# An antibody Fv at the surface of TIC22

The starting design is an antibody Fv with no settled position on its target, the chloroplast protein TIC22 of pea (Pisum sativum). All structures and binding outcomes described here are computed, and none is measured.

Target sequence: ATLTPNHVAKSLAGTSVYTVSNSDNEFVLMSDAEGAKSIGLLCFRQEDAEAFLAQVRSRKKEFRGGAKVVPITLDQVYMLKVEGIAFRFLPDPVQIKNALELRAANRGSFDGVPVFQSDLLVVKKKNKRYCPVYFSKEDLEYELSKVSRSSKGVGVSQHIMVGSFEDVLKKMELSEKSSGWEDLVFIPPGKKHSQHMQEVIA

Starting design: VH: EVQLVQSGAEVKKPGESLKISCKGSGYSFTGYWLGWVRQMPGKGLDWIGIIYPGDSDTTYSPSFQGQVTMSVDKSITTAYLQWNSLKASDTAMYYCARLSEYDFYGMDVWGQGTLVTVSS VL: DIQMTQSPSSLSASVGDRVTITCRASQGIGNWLAWYQQKPEKAPKSLIYHASSEQSGVPSRFSGSGSGTDFTLTISSLQPEDFATYYCQQYVSYPYTFGQGTKLEIK

Predicted structure:
């Protein structure tokens, strides 16, 4: 059996993104690039959602008094995605730059939301292994510096793998139990993995 | 297919009037802002302004305010850029371009351009 | 008005080179920056929206980065068809100003 939606959602707990809603807490939707469907915009930075709100208010007079930026957690987003709502993420540009730097040999655009992982970081709790996946490269580097004191500055990035959040989610959804994909836990920006694991593993 | 098709090249004398057109097809013409951009020979792109065909709301760049008039005829899905009295300095290529919903993707569809030449 | 300043005004590079073009806004524009490519006698073509997001059909060698006031367009391995003039544009506040352009010539 594949991983359940509730398991995937739990791996995403604690990470907030930002969207624009009307006064009735309905998402402000827009056409995707092809014009084929309506999508909700989810920003990893609040300031990007505030900028989008300003454009919404400028373009649609009916939103001037009622539209607002609201936070939503990625576990809630995931459950809405399971229910059929389409979303587009606007990633943190610092993390896009970090992703592009890690992919020097295949330089080009980075599609999707960057996530970072190291095989040097495994967290054990309640006799079970968890593999932390970071939205912030800087947070991962901080944790690596505490584990690998022998690393030179040049060597730290050799232990960092970058991927797309969207690709990782797809692989988790397609994976069987005991494949290793059930061990992933996503770490919110600005949180230490040990603190986060205490909060979400109960 | 979303398309913007502009009217053909114009050769005019100073003082003459001119109205060039931009016909949209393949999308809801009244639901998207439409922009005009000038490119003088050998020069960069100058943003003229935008018009919302649904209600004809307009915003002009200050440097073009009072120099040109944007309008639409939504019954034939056509936008216009108009001069009452052309100057030689109006010689340029003029593009229309659609802004995506909430401007999110920027100016996502462009017309082919209309060359306007004003000379005595 | 927000002024957009591109650098360099022109450059020559060889096929296979990594090319970087910069764009600076006179005040903060968040991520509301687009990049366009214009070949001679053609309308501009949208490459990048929201500073770093690639338009559909754009080759992966094109990438954008930056936020606030400083932005870059990078072509990771220059191809002969990339000979063009490149423009940045802010689209956060009217007028939606363009940079003055960067002409890229292939050696």
């Amino acid at each position: 059996a594949t991983l359940t939606p509730n398991h995937v959602a739990k791996s995403l707990a604690g990470t907030s993104v930002y969207t624009v809603s009307n006064s009735d807490n309905e998402f402000v939707l827009m056409s995707d690039a092809e014009g084929a469907k309506s999508i909700g915009l989810l920003c990893f930075r609040q300031e990007d959602a505030e900028a989008f709100l300003a454009q919404v208010r400028s373009r649609k007079k009916e939103f001037r008094g009622g539209a607002k930026v609201v936070p939503i957690t990625l576990d809630q987003v995931y459950m809405l995605k399971v229910e059929g709502i389409a979303f587009r993420f606007l990633p943190d540009p610092v993390q896009i730059k970090n992703a592009l730097e890690l992919r020097a040999a295949n330089r080009g655009s980075f599609d999707g939301v960057p996530v970072f992982q190291s095989d040097l970081l495994v967290v054990k709790k309640k006799n079970k292994r968890y593999c932390p996946v970071y939205f912030s490269k800087e947070d991962l580097e901080y944790e690596l510096s505490k584990v690998s004191r022998s690393s030179k500055g040049v060597g730290v990035s050799q232990h960092i793998m970058v991927g797309s959040f969207e690709d990782v989610l797809k692989k988790m959804e397609l994976s069987e139990k005991s494949s290793g994909w059930e061990d992933l836990v996503f770490i919110p920006p600005g949180k230490k993995h040990s603190q986060h694991m205490q909060e979400v593993i109960a | 297919e979303v398309q913007l098709v502009q009217s053909g090249a114009e050769v005019k004398k100073p003082g003459e009037s001119l109205k060039i057109s931009c016909k949209g097809s393949g999308y809801s013409f009244t639901g998207y802002w439409l922009g005009w951009v000038r490119q003088m020979p050998g020069k960069g792109l100058d943003w003229i302004g935008i018009i919302y065909p649904g209600d004809s709301d307009t915003t002009y760049s200050p440097s073009f305010q009072g120099q040109v008039t944007m309008s639409v005829d939504k019954s034939i899905t056509t936008a216009y850029l108009q001069w009452n009295s052309l100057k030689a300095s109006d010689t340029a290529m003029y593009y229309c371009a659609r802004l995506s919903e909430y401007d999110f993707y920027g100016m996502d569809v462009w017309g082919q351009g209309t060359l306007v030449t004003v000379s005595s | 008005d927000i002024q957009m300043t591109q650098s360099p005004s022109s450059l020559s590079a060889s096929v296979g080179d990594r090319v970087t073009i910069t764009c600076r806004a006179s005040q903060g524009i968040g991520n509301w920056l687009a990049w366009y490519q214009q070949k001679p006698e053609k309308a501009p073509k949208s490459l990048i929206y929201h500073a770093s997001s690639e338009q559909s059909g754009v080759p992966s060698r094109f990438s954008g980065s930056g936020s606030g006031t400083d932005f870059t367009l990078t072509i990771s391995s220059l191809q002969p068809e990339d000979f063009a003039t490149y423009y940045c544009q802010q689209y956060v506040s009217y007028p939606y100003t363009f940079g003055q352009g960067t002409k890229l010539e292939i050696k």

Residues are numbered sequentially along each chain, without an antibody numbering scheme. Each variant is made from the baseline, the best design so far, and compared with it.

## Aromatic residues in CDR-L1 and CDR-H3

With W to S at light-chain position 32, the binder is predicted to grip the target less well, and W32 stays. Serine replaces a broad aromatic surface with a small polar group, but neither design is placed reliably enough to identify a lost contact.

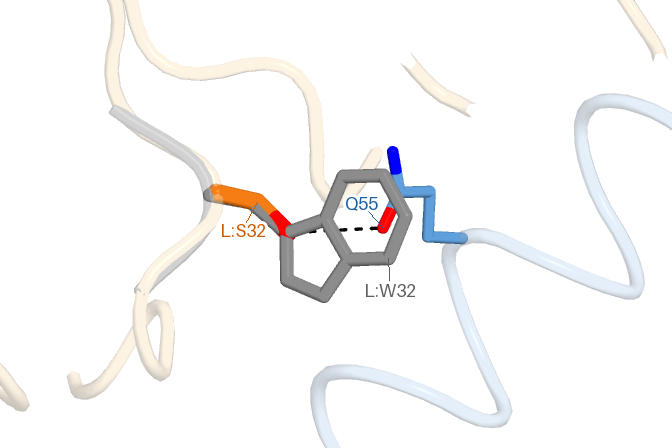
W to S at light-chain position 32 with target Q55, the old binder overlaid on the new pose (old side chain gray, new orange, target residues blue). Here and below, any dashes link polar atoms that lie close in one sampled model; only those that persist from model to model count as bonds in the text.

Predicted affinity after Y to L at heavy-chain position 102 stands below that of the baseline, so Y102 also stays. Leucine remains hydrophobic but lacks the ring and hydroxyl. With both poses uncertain, contacts cannot explain the difference.

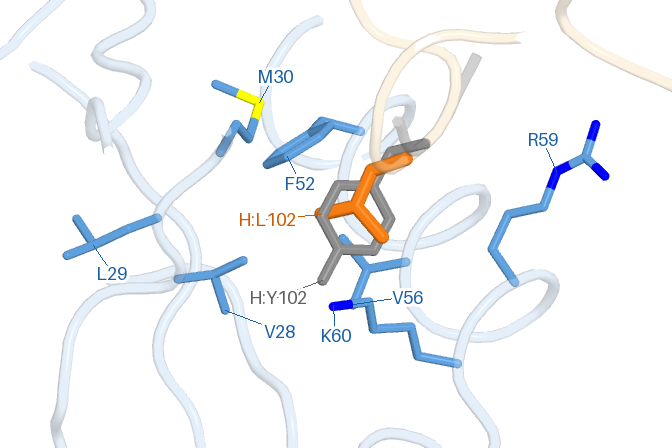
Y to L at heavy-chain position 102, with target V28, L29, M30, F52, V56, R59 and K60.

## CDR-L1 and CDR-L2

The variant combining N to S at light-chain position 31 with H to Y at light-chain position 50 is expected to bind far more avidly than the baseline. The Fv now takes a defined pose. Light-chain Y50 hydrogen-bonds to D48, on a target helix, and lies against both that residue and L90, on a target strand. Light-chain S31 only grazes target R45, D48 and P93.

Tyrosine plausibly suits this mixed patch, offering a hydroxyl to the carboxylate and a ring to the leucine, although its effect cannot be separated from the serine's. Both substitutions enter the baseline.

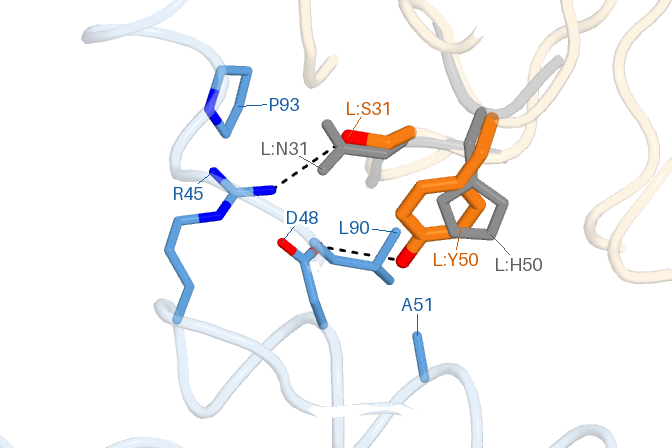
N to S at light-chain position 31 and H to Y at position 50, with target R45, D48, A51, L90 and P93.

For W to F at light-chain position 32 together with Y to H at light-chain position 50, the computed consequence is a large loss in binding. In the baseline, light-chain W32 rests on target helix residues A51, F52 and Q55, while light-chain Y50 spans target D48 and L90. The variant has no dependable pose and is dropped. Its smaller rings may cover this surface poorly, but either substitution could be responsible.

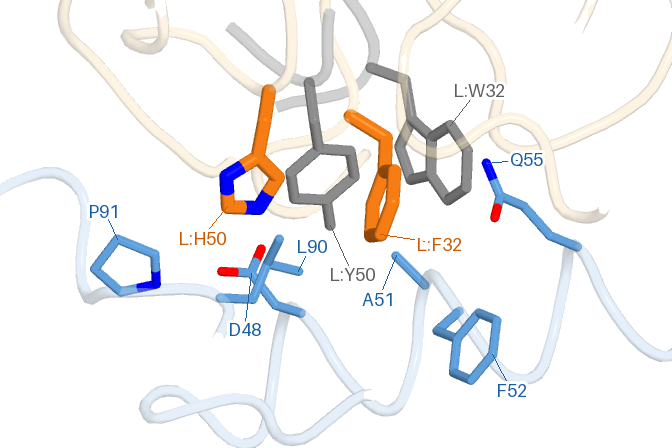
W to F at light-chain position 32 and Y to H at position 50, with target D48, A51, F52, Q55, L90 and P91.

## CDR-H3 and CDR-L3 beside the target helix

The variant with D to Y at heavy-chain position 103 looks, as modelled, like a worse binder than the baseline. The aspartate forms a salt bridge with target R59. Tyrosine instead spreads over target M30, F52, Q55, V56, R59 and K60, with a backbone hydrogen bond to R59.

The pose shifts: heavy-chain W33 and D55 gain packing against target K61, but heavy-chain E101 loses target M30 and S31, and heavy-chain Y102 loses target V28. Broader packing apparently fails to repay the lost charge pair and displaced neighbours. D103 is retained.

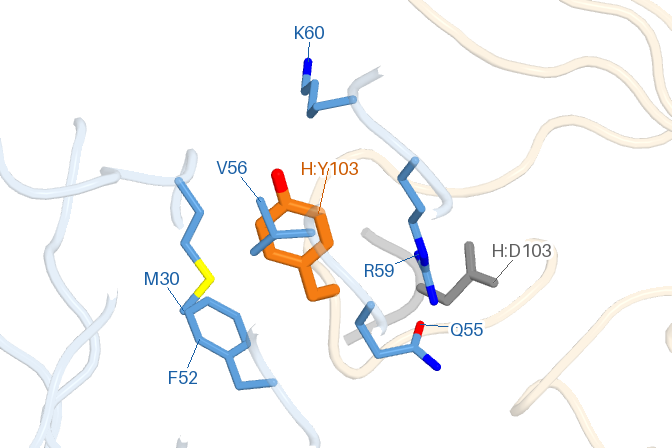
D to Y at heavy-chain position 103, with target M30, F52, Q55, V56, R59 and K60.

Under V to Q at light-chain position 92, interaction with the target is predicted to be strongly disfavoured. The valine makes a backbone hydrogen bond to target Q55, whereas the glutamine variant finds no consistent placement and is set aside. A longer, polar side chain may be hard to accommodate here.

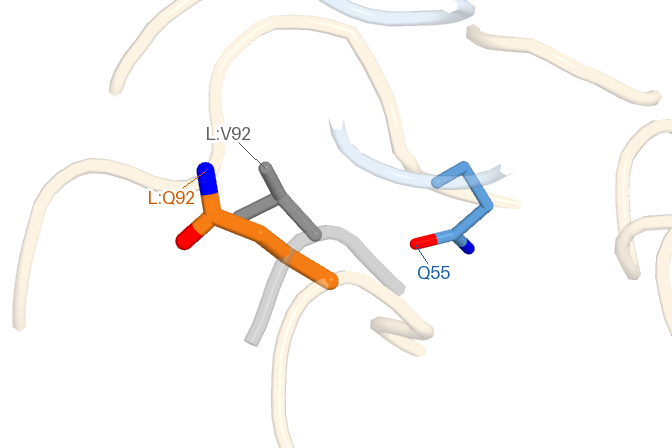
V to Q at light-chain position 92, with target Q55.

With V to G at light-chain position 92, the modelled binder grips the target better. Glycine keeps neither the bond to target Q55 nor any other persistent target contact, and light-chain Y49 loses its packing against target R88, so the contacts do not explain the gain. Taken with the glutamine result, it suggests that CDR-L3 benefits from less bulk or more backbone freedom. G92 is carried forward.

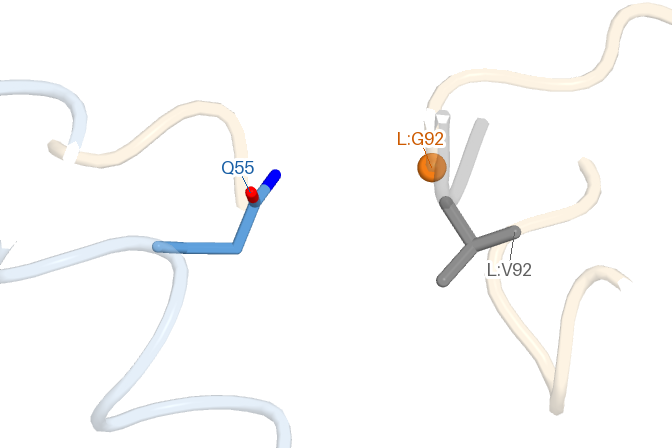
V to G at light-chain position 92, with target Q55.

## CDR-L2 and CDR-H3 against the target loops

Computed affinity after E to Q at light-chain position 54 falls below that of the baseline. Both the acid and its neutral amide hydrogen-bond to target S109. Elsewhere, light-chain R18, Y49 and Y91 gain contacts with target A105, R88 and Q55, respectively, while heavy-chain D55 loses a salt bridge to target K61 and heavy-chain Y102 leaves target F63. The local bond does not account for the decline, though the distant losses may contribute. The baseline is unchanged.

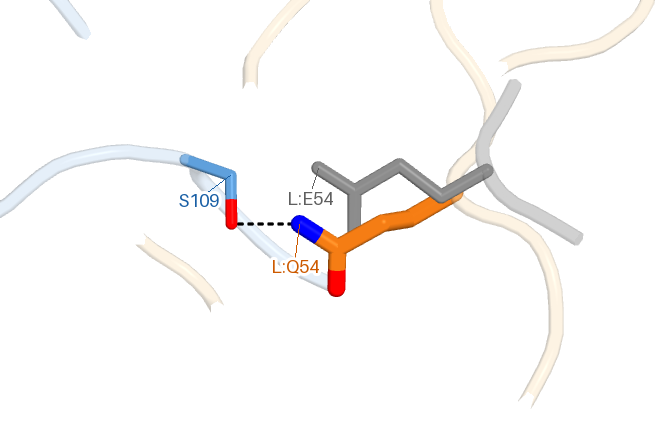
E to Q at light-chain position 54, with target S109.

The variant with E to R at light-chain position 54 is expected to bind about as well as the baseline. Reversing the charge exchanges the hydrogen bond to target S109 for packing and a salt bridge with target D111. The light-chain framework gains contacts at target A104 and R107, while the heavy chain gives up contacts at target S31, K61 and F63. These changes seem to cancel, and arginine is not adopted.

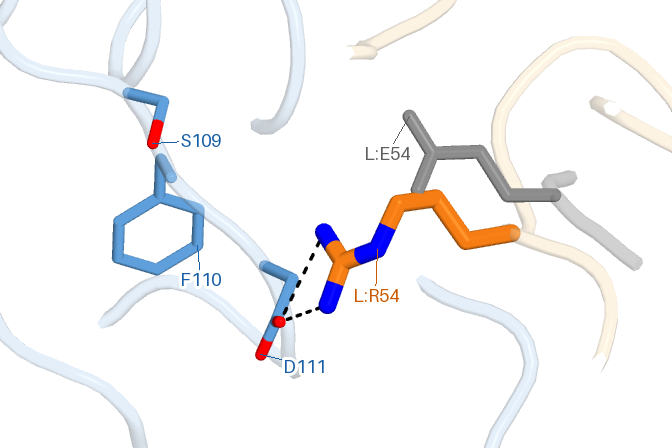
E to R at light-chain position 54, with target S109, F110 and D111.

The predicted consequence of E to H at heavy-chain position 101 is a large loss in complex formation. Glutamate lies against target M30 and hydrogen-bonds to the backbone of target S31; with histidine, the whole pose becomes uncertain. A shorter, mostly neutral ring probably cannot reproduce the carboxylate's reach and bonding. E101 stays.

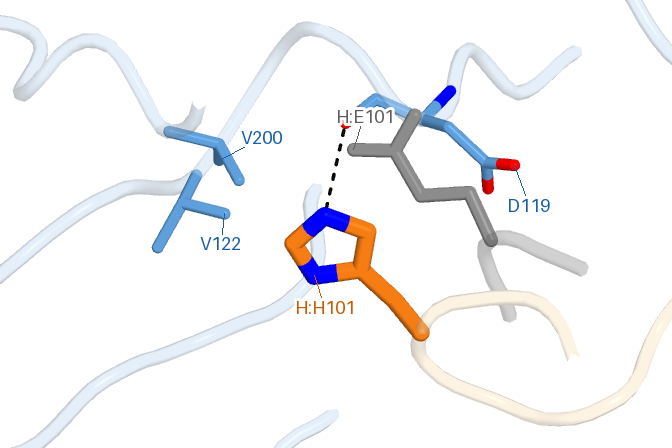
E to H at heavy-chain position 101, the old binder overlaid on the new pose, with target D119, V122 and V200.

The variant with E to L at light-chain position 54 looks like a better binder in the prediction. Leucine packs against target S109 in place of the hydrogen bond. Light-chain Y49 and S53 engage target R88, and heavy-chain Y105 gains a hydrogen bond to the backbone of target A33. Heavy-chain Y32 and F104 lose contacts with target S31 and F52, respectively.

Removing the charge is an insufficient explanation, since glutamine does that and fares worse. Nonpolar packing, with the adjustments around it, is the more plausible benefit. L54 joins the baseline.

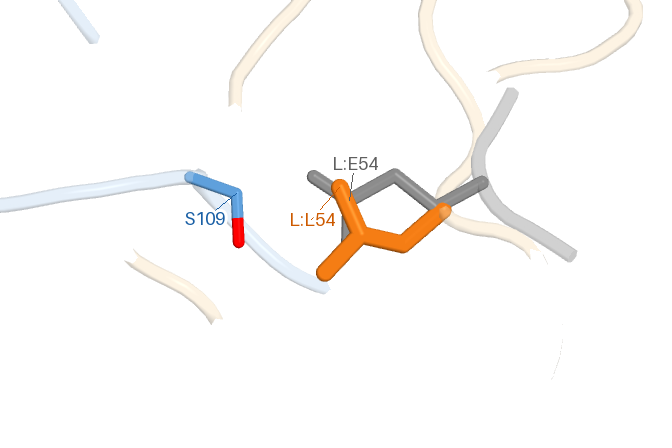
E to L at light-chain position 54, with target S109.

## Around target Q55 and R59

Under Y to Q at light-chain position 94, predicted interaction with the target is essentially unaffected. Tyrosine hydrogen-bonds to target R59, which glutamine hardly reaches. That bond appears dispensable, perhaps because heavy-chain D103 also holds the arginine. The baseline keeps Y94.

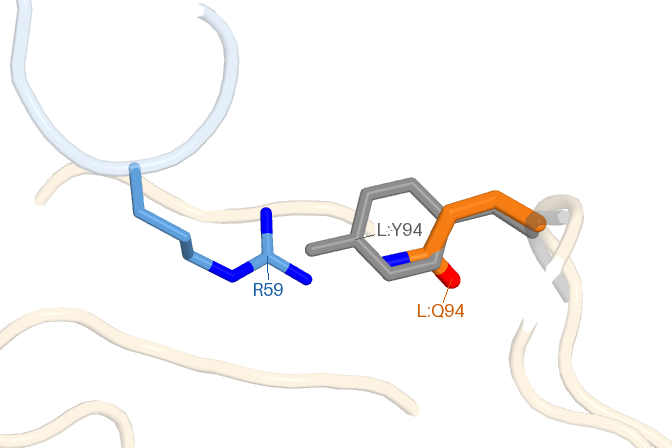
Y to Q at light-chain position 94, with target R59.

With D to L at heavy-chain position 103 and W to Q at light-chain position 32, the binder is computed to grip the target far less well. Leucine gives up the salt bridge to target R59 and settles against target L41, A51 and F52. Glutamine replaces the tryptophan's helix packing with a hydrogen bond to target Q55.

The Fv shifts, forming new heavy-chain hydrogen bonds but pulling heavy-chain E101 from target S31 and heavy-chain Y102 from target V28 and K60. The pair is discarded, and this variant alone cannot apportion the loss.

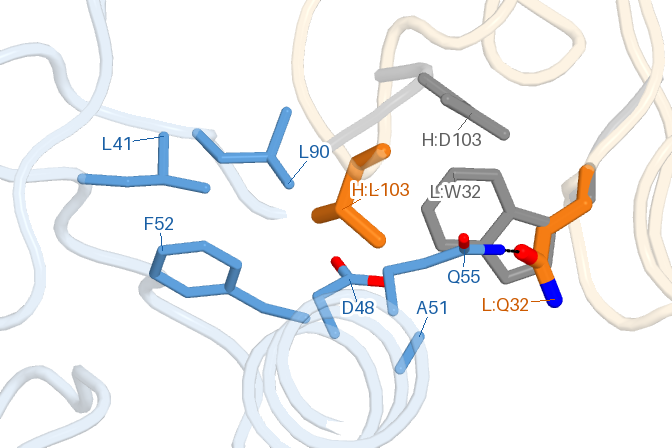
D to L at heavy-chain position 103 and W to Q at light-chain position 32, the old binder overlaid on the new pose, with target L41, D48, A51, F52, Q55 and L90.

Predicted affinity after D to L at heavy-chain position 103 alone stands far below that of the baseline. Leucine cannot form the salt bridge to target R59, and no reliable pose emerges even with light-chain W32 present. Since tyrosine also fares worse here, the position probably calls for a compact acidic side chain. D103 is kept.

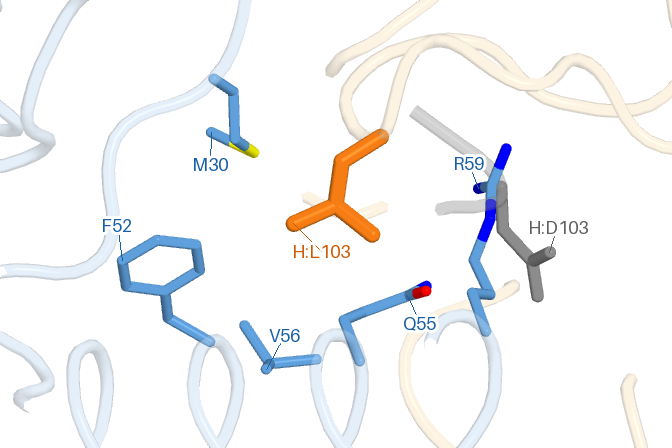
D to L at heavy-chain position 103, the old binder overlaid on the new pose, with target M30, F52, Q55, V56 and R59.

## The interface as a whole

The best design carries four light-chain substitutions: N to S at position 31, H to Y at 50, E to L at 54 and V to G at 92. It has a well-defined modelled interface and is predicted to bind far better than the start.

Final design: VH: EVQLVQSGAEVKKPGESLKISCKGSGYSFTGYWLGWVRQMPGKGLDWIGIIYPGDSDTTYSPSFQGQVTMSVDKSITTAYLQWNSLKASDTAMYYCARLSEYDFYGMDVWGQGTLVTVSS VL: DIQMTQSPSSLSASVGDRVTITCRASQGIGSWLAWYQQKPEKAPKSLIYYASSLQSGVPSRFSGSGSGTDFTLTISSLQPEDFATYYCQQYGSYPYTFGQGTKLEIK

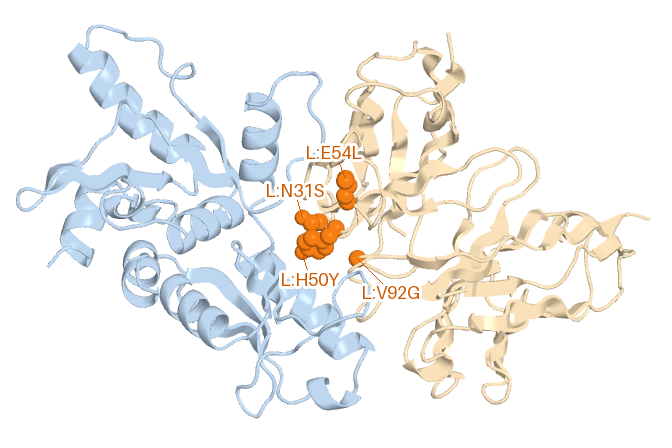
The final complex, with the target pale blue, the binder pale orange and side chains that differ from the start as orange spheres.

In the heavy chain, the predictions favour a CDR-H3 that mixes acids with aromatic rings. E101 bonds to target S31 and pairs with target K60, while D103 pairs with target R59. Heavy-chain Y102, F104 and Y105 gather around target M30, although only Y102 among these rings is tested by substitution.

In the light chain, they favour tryptophan at position 32 against the target helix, and tyrosine at 50 across target D48 and L90, accompanied by serine at 31, which now hydrogen-bonds to target R45. Leucine is preferred at light-chain position 54 and glycine at 92, while 94 tolerates glutamine.

They argue against replacing the CDR-H3 acids with uncharged rings or hydrophobic side chains, shrinking light-chain W32 or heavy-chain Y102, and placing glutamine at light-chain position 54 or 92.